The target is a permuted papain-like amidase enzyme (YaeF/YiiX, C92 family) from Bacteroidales.

Target sequence: MGFTSRVVLAADRDGAYSHVGILKRIDGKWCVIHAVPGEPDYQGDKDRVKVDAVETFFSRTRAANGAVMRVKKAPEQARRAAERALALARAGVLFDHDYDLTDTAQMYCTELIEFVYKKGGIDLSEGRLSKINIPLFNGDYLLPCDIAQSGKLCLIYKF

Starting nanobody binder, numbered sequentially along its chain: QVQLQESGGGLVQAGGSLRLSCAASGTISPSFVMGWYRQAPGKERELVAGITSDGITDYADSVKSRFTISRDNAKNTVYLQMNSLKPEDTAVYYCAAIHRRFLGYGYWGQGTQVTVSS

Predicted structure:
Amino acid sequence: MGFTSRVVLAADRDGAYSHVGILKRIDGKWCVIHAVPGEPDYQGDKDRVKVDAVETFFSRTRAANGAVMRVKKAPEQARRAAERALALARAGVLFDHDYDLTDTAQMYCTELIEFVYKKGGIDLSEGRLSKINIPLFNGDYLLPCDIAQSGKLCLIYKF
Amino acid sequence: QVQLQESGGGLVQAGGSLRLSCAASGTISPSFVMGWYRQAPGKERELVAGITSDGITDYADSVKSRFTISRDNAKNTVYLQMNSLKPEDTAVYYCAAIHRRFLGYGYWGQGTQVTVSS
């Protein structure tokens, strides 16, 4: 039995989740596939779906704490979700900045997770959104906590 | 990678005016809300004014009607016109670009001191 992929969350010092990705072993190394802005790998790089070392994902500048979760009773679907995520990273799928378009070809961190699991029949958010009532930022958002609260995930460990 | 640089701070008498400028090193994506924040010693940083790419603005109640935020997209610059300044406006003023959907992500300037004497 091989390792199944897992959902990983980065949290601030107060335990609030701020970022989410998919853990996958790639070429003998533990990596996280995630959609992230502002972290270019080279000059001129765009904001996109990326593959980073797990140590980079959980660096102290991003994550004071973290969590690792797995999908309940669906290891093959979880494995295929991680494969879809890697394919999106290799295709250079851009981070969704929302320029005035409804654009389903770009991904936020949570949207990546939602998308790759949903393609395999696993609805992690279960329609859950968080309402943000901050002037200029109002709206309904799929936040990392809306993924973490999924009844289809179980916590492996928290740190 | 965008860098933000504030200018225009200084010492001014109460009732006076200052205009802060925030120059960006490149084009700021429409996904960012540009804004001015301030922090007085021993206090939390607070939003002063924000502006979206399409020109929607918001202001802290304490500065409403006295301060005006604007942007010049051709110059990649955001301005804060501060009129009728009061001693309680004394703070370091920071320019920021905050991602409207990835709310933990943003760019911050180094800050410019504004001091209002009575």

Every structure and effect described here is a computed prediction, not a measurement.

Is a candidate with the binder swaps Ile56 to Val, Arg101 to His and Phe102 to Tyr an improvement over the starting design?

Result: Yes, a large predicted improvement, and it becomes the template for further swaps. In CDR3, His101 gives up arginine's salt bridges to target Asp96 and Glu111, but lies against Asp98, Tyr99 and Tyr141, hydrogen-bonds to Tyr141 and has a backbone hydrogen bond with Tyr108. Binder Tyr102 keeps phenylalanine's contacts with target His19, Pro37 and Phe95, trades Cys109 for Tyr108 and adds a hydrogen bond to His19. In CDR2, Val56 meets target Leu136 more fully. The new hydrogen bonds may help, though no swap is tested alone.

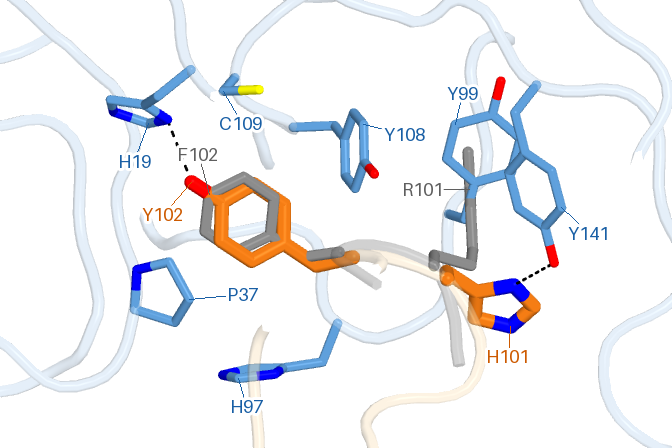
Arg101 to His and Phe102 to Tyr, with old side chains gray, new ones orange and target residues, including His19, Tyr108 and Tyr141, blue. Only one of the repeated predictions is pictured each time, with dashes for its possible hydrogen bonds; the description keeps to bonds found in a majority of the models.

Does binding go down after swapping Arg100 to Gln and Tyr102 to His?

Result: Yes, predicted binding falls sharply. In the template, Arg100 has a backbone hydrogen bond with target Tyr141, and Tyr102 sits among target His19, Pro37, Phe95 and Tyr108. The smaller, more polar histidine may fill that pocket poorly, but the candidate cannot be placed reliably, so its contacts are unknown.

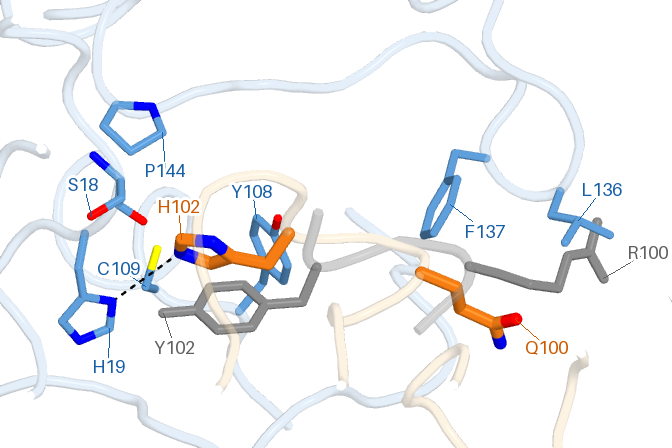
Tyr102 to His and Arg100 to Gln, with target His19, Tyr108 and Phe137.

Is the candidate with Asp58 to Tyr and Gly104 to Asn predicted to bind more strongly?

Result: Yes, it appears to, and it becomes the template. Binder position 58 touches target Pro135 and Leu136 before and after, and an aromatic ring plausibly suits these nonpolar residues better than a charged carboxylate. Asn104 only grazes target Ser18, where glycine has no stable contact. The gain comes even though binder Ser31 loses its hydrogen bond to the target's His97 backbone and binder Thr52 leaves Leu136.

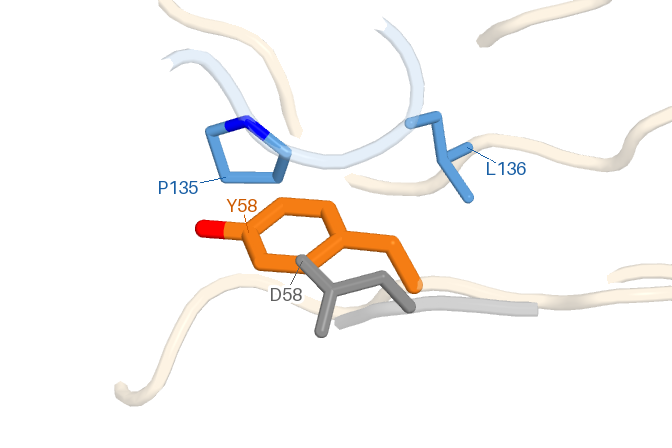
Asp58 to Tyr, beside target Pro135 and Leu136.

What do Tyr58 to Phe, His99 to Phe and Tyr102 to Leu do to the binder's affinity?

Result: They lower predicted affinity greatly. Phe58 keeps the same partners, but Phe99 abandons histidine's hydrogen bond to target His97 and rests on Pro37 and Phe95. Leu102 loses tyrosine's bond to target His19 and meets Cys109 and Pro144 instead. The binder shifts, and its His101 loses both hydrogen bonds, suggesting that polar groups help hold CDR3 in position.

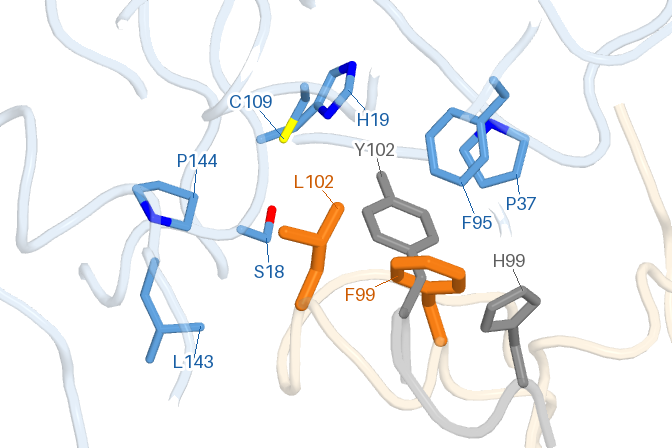
Tyr102 to Leu and His99 to Phe, with target His19, Pro37, Phe95 and Cys109.

Is binding gained or reduced with Ser31 to Tyr and Ile51 to Ser?

Result: Gained, in the prediction, and both swaps join the template. In CDR1, Tyr31 lies against target His97, which serine by now only brushes. Binder position 51 stays at the fringe of target Leu136. The added ring contact is the likelier explanation, although the swaps are not separated.

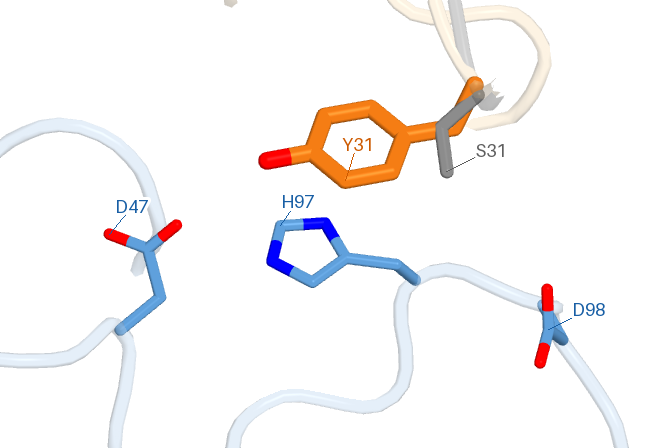
Ser31 to Tyr, near target Asp47, His97 and Asp98.

Would a candidate with Ile98 to Leu and Tyr105 to Ile outcompete the template for the target?

Result: No, it is expected to lose by a wide margin. Leu98 retains the contact with target Phe137, while Ile105 keeps target Pro37 but loses Gly38. A flat ring may cover this stretch of loop better than a short, branched side chain, though the altered shape at binder position 98 could also matter.

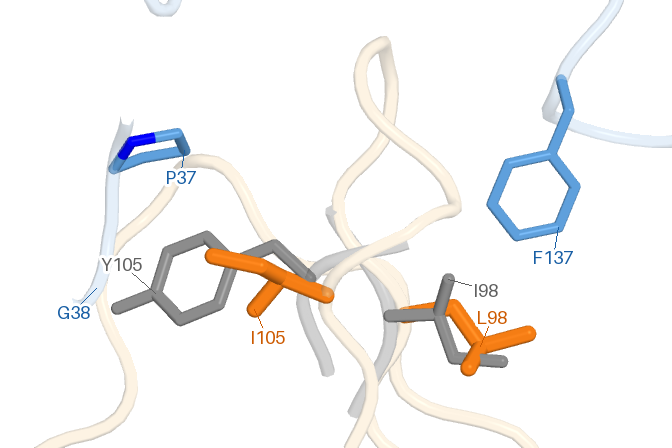
Tyr105 to Ile and Ile98 to Leu, with target Pro37, Gly38 and Phe137.

Do Tyr31 to Trp, Gly50 to Ile and Thr57 to Ser improve on the template?

Result: No, they are a large predicted step backward. The template's Tyr31 rests on target His97, while its Gly50 and Thr57 skim target Leu136. Extra bulk at 31 or 50 may be hard to accommodate, but there is no trustworthy model of the new complex to confirm this.

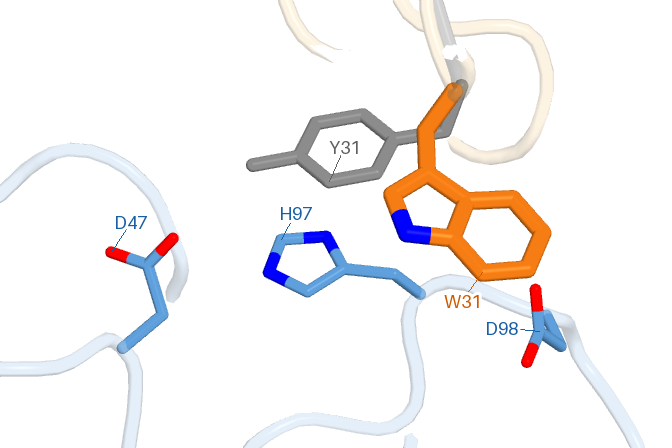
Tyr31 to Trp, overlaid on the template's pose near target Asp47, His97 and Asp98.

After Tyr31 to Met, His101 to Asn and Tyr102 to Asn, does binding drop?

Result: Yes, computed binding drops steeply, and the binder's placement becomes uncertain. Three rings disappear together: one against target His97, one against Asp98, Tyr99 and Tyr141, and one in the His19 pocket. Asparagine can form hydrogen bonds, but probably lacks the reach and surface of the rings it replaces.

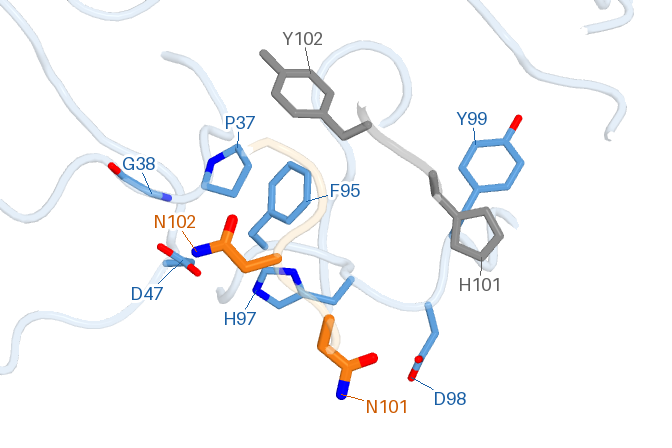
His101 to Asn and Tyr102 to Asn, overlaid on the template's pose near target Pro37, Phe95, Asp98 and Tyr99.

Is stronger binding predicted for Arg100 to Leu, Tyr102 to Ile and Leu103 to Ile?

Result: No, predicted binding is much weaker, and no dependable bound arrangement emerges. In the template, Arg100 now makes only glancing contacts and Leu103 leans on target Phe137. Isoleucine at 102 can supply neither tyrosine's ring nor its hydrogen bond to target His19, making it a reasonable suspect among the three.

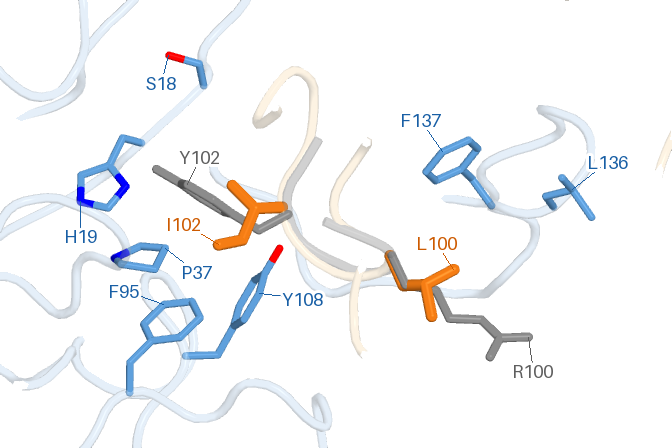
Tyr102 to Ile and Arg100 to Leu, overlaid on the template's pose near target His19, Phe95 and Phe137.

What happens to affinity with Thr57 to Trp and His99 to Met?

Result: Modelled affinity is far lower. Binder position 57 remains marginal to target Leu136. Met99, like Phe99 earlier, loses the hydrogen bond to target His97 and moves onto Pro37 and Phe95. Binder Tyr102 loses target Pro37, binder Tyr105 loses Gly38, and binder Asn104 loses a hydrogen bond that the template now makes to the Ser18 backbone. A nonpolar residue at 99 may compete with its own neighbors for space.

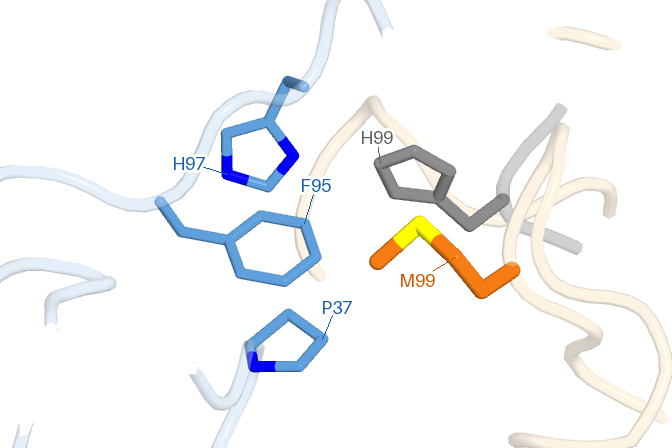
His99 to Met, with target Pro37, Phe95 and His97.

Do Gly50 to Pro, Thr52 to Ala and Leu103 to Ser bring a gain or a reduction in binding?

Result: A large predicted reduction. Pro50 gains contact with target Leu136, but Ala52 loses the one threonine has regained there. Ser103 still meets target Phe137, with less nonpolar surface to offer. The binder repositions, its Val33 and Tyr58 leave Leu136, and its His101 loses the backbone bond with target Tyr108. New contacts around target Pro37 and Phe95 apparently do not compensate.

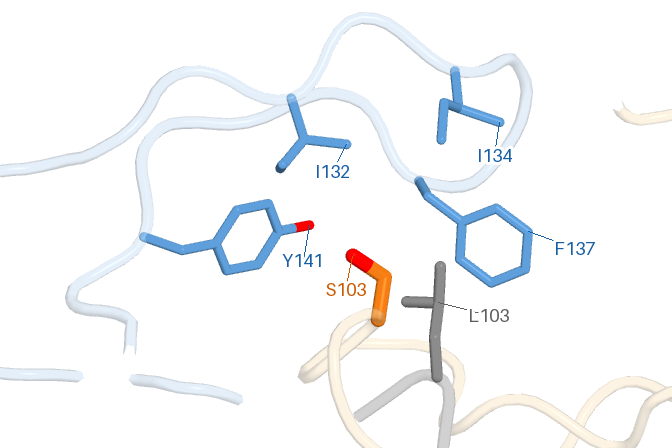
Leu103 to Ser, among target Ile132, Ile134, Phe137 and Tyr141.

Would Val56 to Ile, Tyr58 to Asp and His101 to Arg let a candidate outcompete the template?

Result: No, it is predicted to fall far behind. All three swaps restore starting residues. Positions 56 and 58 keep their partners, though Asp58 returns a charge to a nonpolar patch. Arg101 retains both hydrogen bonds but loses contact with target Asp98, and binder Tyr102 no longer nestles against target His19. These modest changes only partly explain so large an effect.

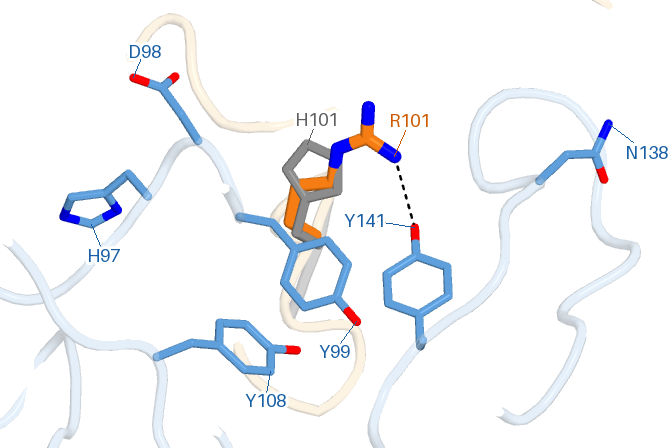
His101 to Arg, with target Asp98, Tyr99, Tyr108 and Tyr141.

Is the candidate with Val33 to Ile, Tyr58 to Asp and His101 to Arg an improvement?

Result: No, it is a major setback in the prediction. Ile33 touches target Leu136 and Phe137 as valine does, and Asp58 stays on target Pro135 and Leu136. Arg101 loses target Asp98 and Tyr141, and binder Tyr102 again loses its close fit against His19. The repeated outcome suggests that Tyr58, His101 or both matter to the binder.

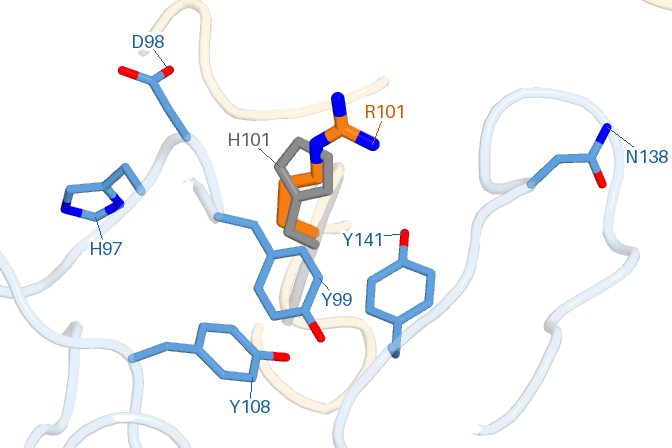
His101 to Arg, near target His97, Asp98, Tyr99 and Tyr141.

Does binding decline with Tyr31 to Phe, Val33 to Ile and Gly50 to Val?

Result: Yes, it is predicted to decline greatly, with no credible docked structure. The swaps remove a hydroxyl beside target His97 and add bulk near Leu136 and Phe137. Each replacement of binder Gly50 accompanies a large loss, so space there may be tight, but other swaps are always present.

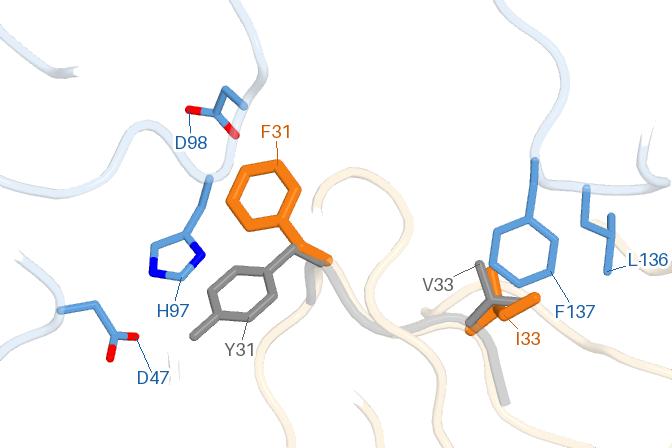
Val33 to Ile and Tyr31 to Phe, overlaid on the template's pose near target His97, Leu136 and Phe137.

Is the candidate with Tyr31 to Val and Tyr102 to Trp predicted to bind more tightly?

Result: No, it is expected to bind far more weakly, and its contacts cannot be assigned with confidence. Valine removes the ring resting on target His97, while tryptophan may be too large for tyrosine's place among target His19, Pro37, Phe95 and Tyr108. Either could be responsible.

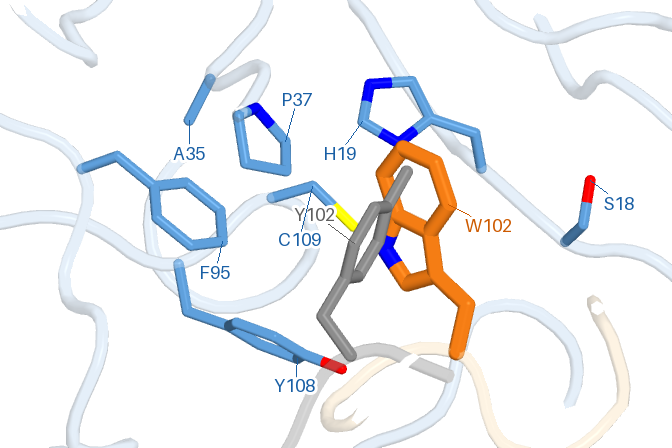
Tyr102 to Trp, with target His19, Pro37, Phe95 and Tyr108.

The best design overall carries Ser31 to Tyr, Ile51 to Ser, Ile56 to Val, Asp58 to Tyr, Arg101 to His, Phe102 to Tyr and Gly104 to Asn. It has a confidently modelled interface and is predicted to bind far better than the starting design.

Final sequence: QVQLQESGGGLVQAGGSLRLSCAASGTISPYFVMGWYRQAPGKERELVAGSTSDGVTYYADSVKSRFTISRDNAKNTVYLQMNSLKPEDTAVYYCAAIHRHYLNYGYWGQGTQVTVSS

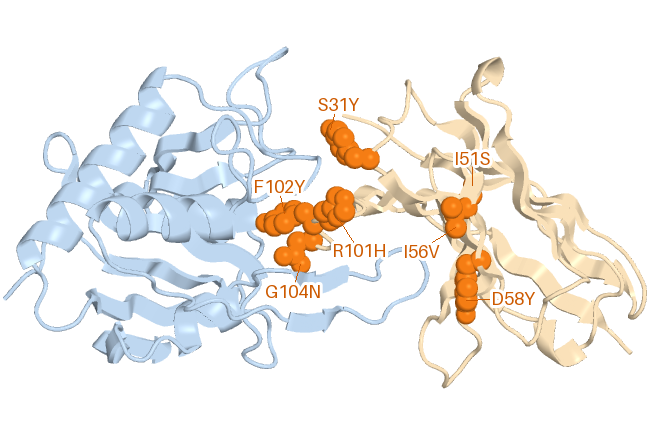
The final complex, with the target pale blue, the binder pale orange and side chains that differ from the start as orange spheres.

Against this target, the predictions favor a CDR3 whose rings both pack and form hydrogen bonds: His99 with target His97, His101 with target Tyr141, and Tyr102 with target His19. Around them, binder Tyr31 adds a ring against His97, binder Tyr105 covers target Pro37 and Gly38, and the polar Asn104 reaches the target's Ser18 backbone. The target's nonpolar stretch from Pro135 to Phe137 appears best met by uncharged side chains, here the binder's Val33, Thr52, Tyr58, Ile98 and Leu103.

The predictions disfavor candidates that replace binder Tyr31, Tyr102 or Tyr105, make position 99 nonpolar, enlarge Gly50, or restore Asp58 together with Arg101. Because the swaps always come in groups, each single-position preference remains an inference.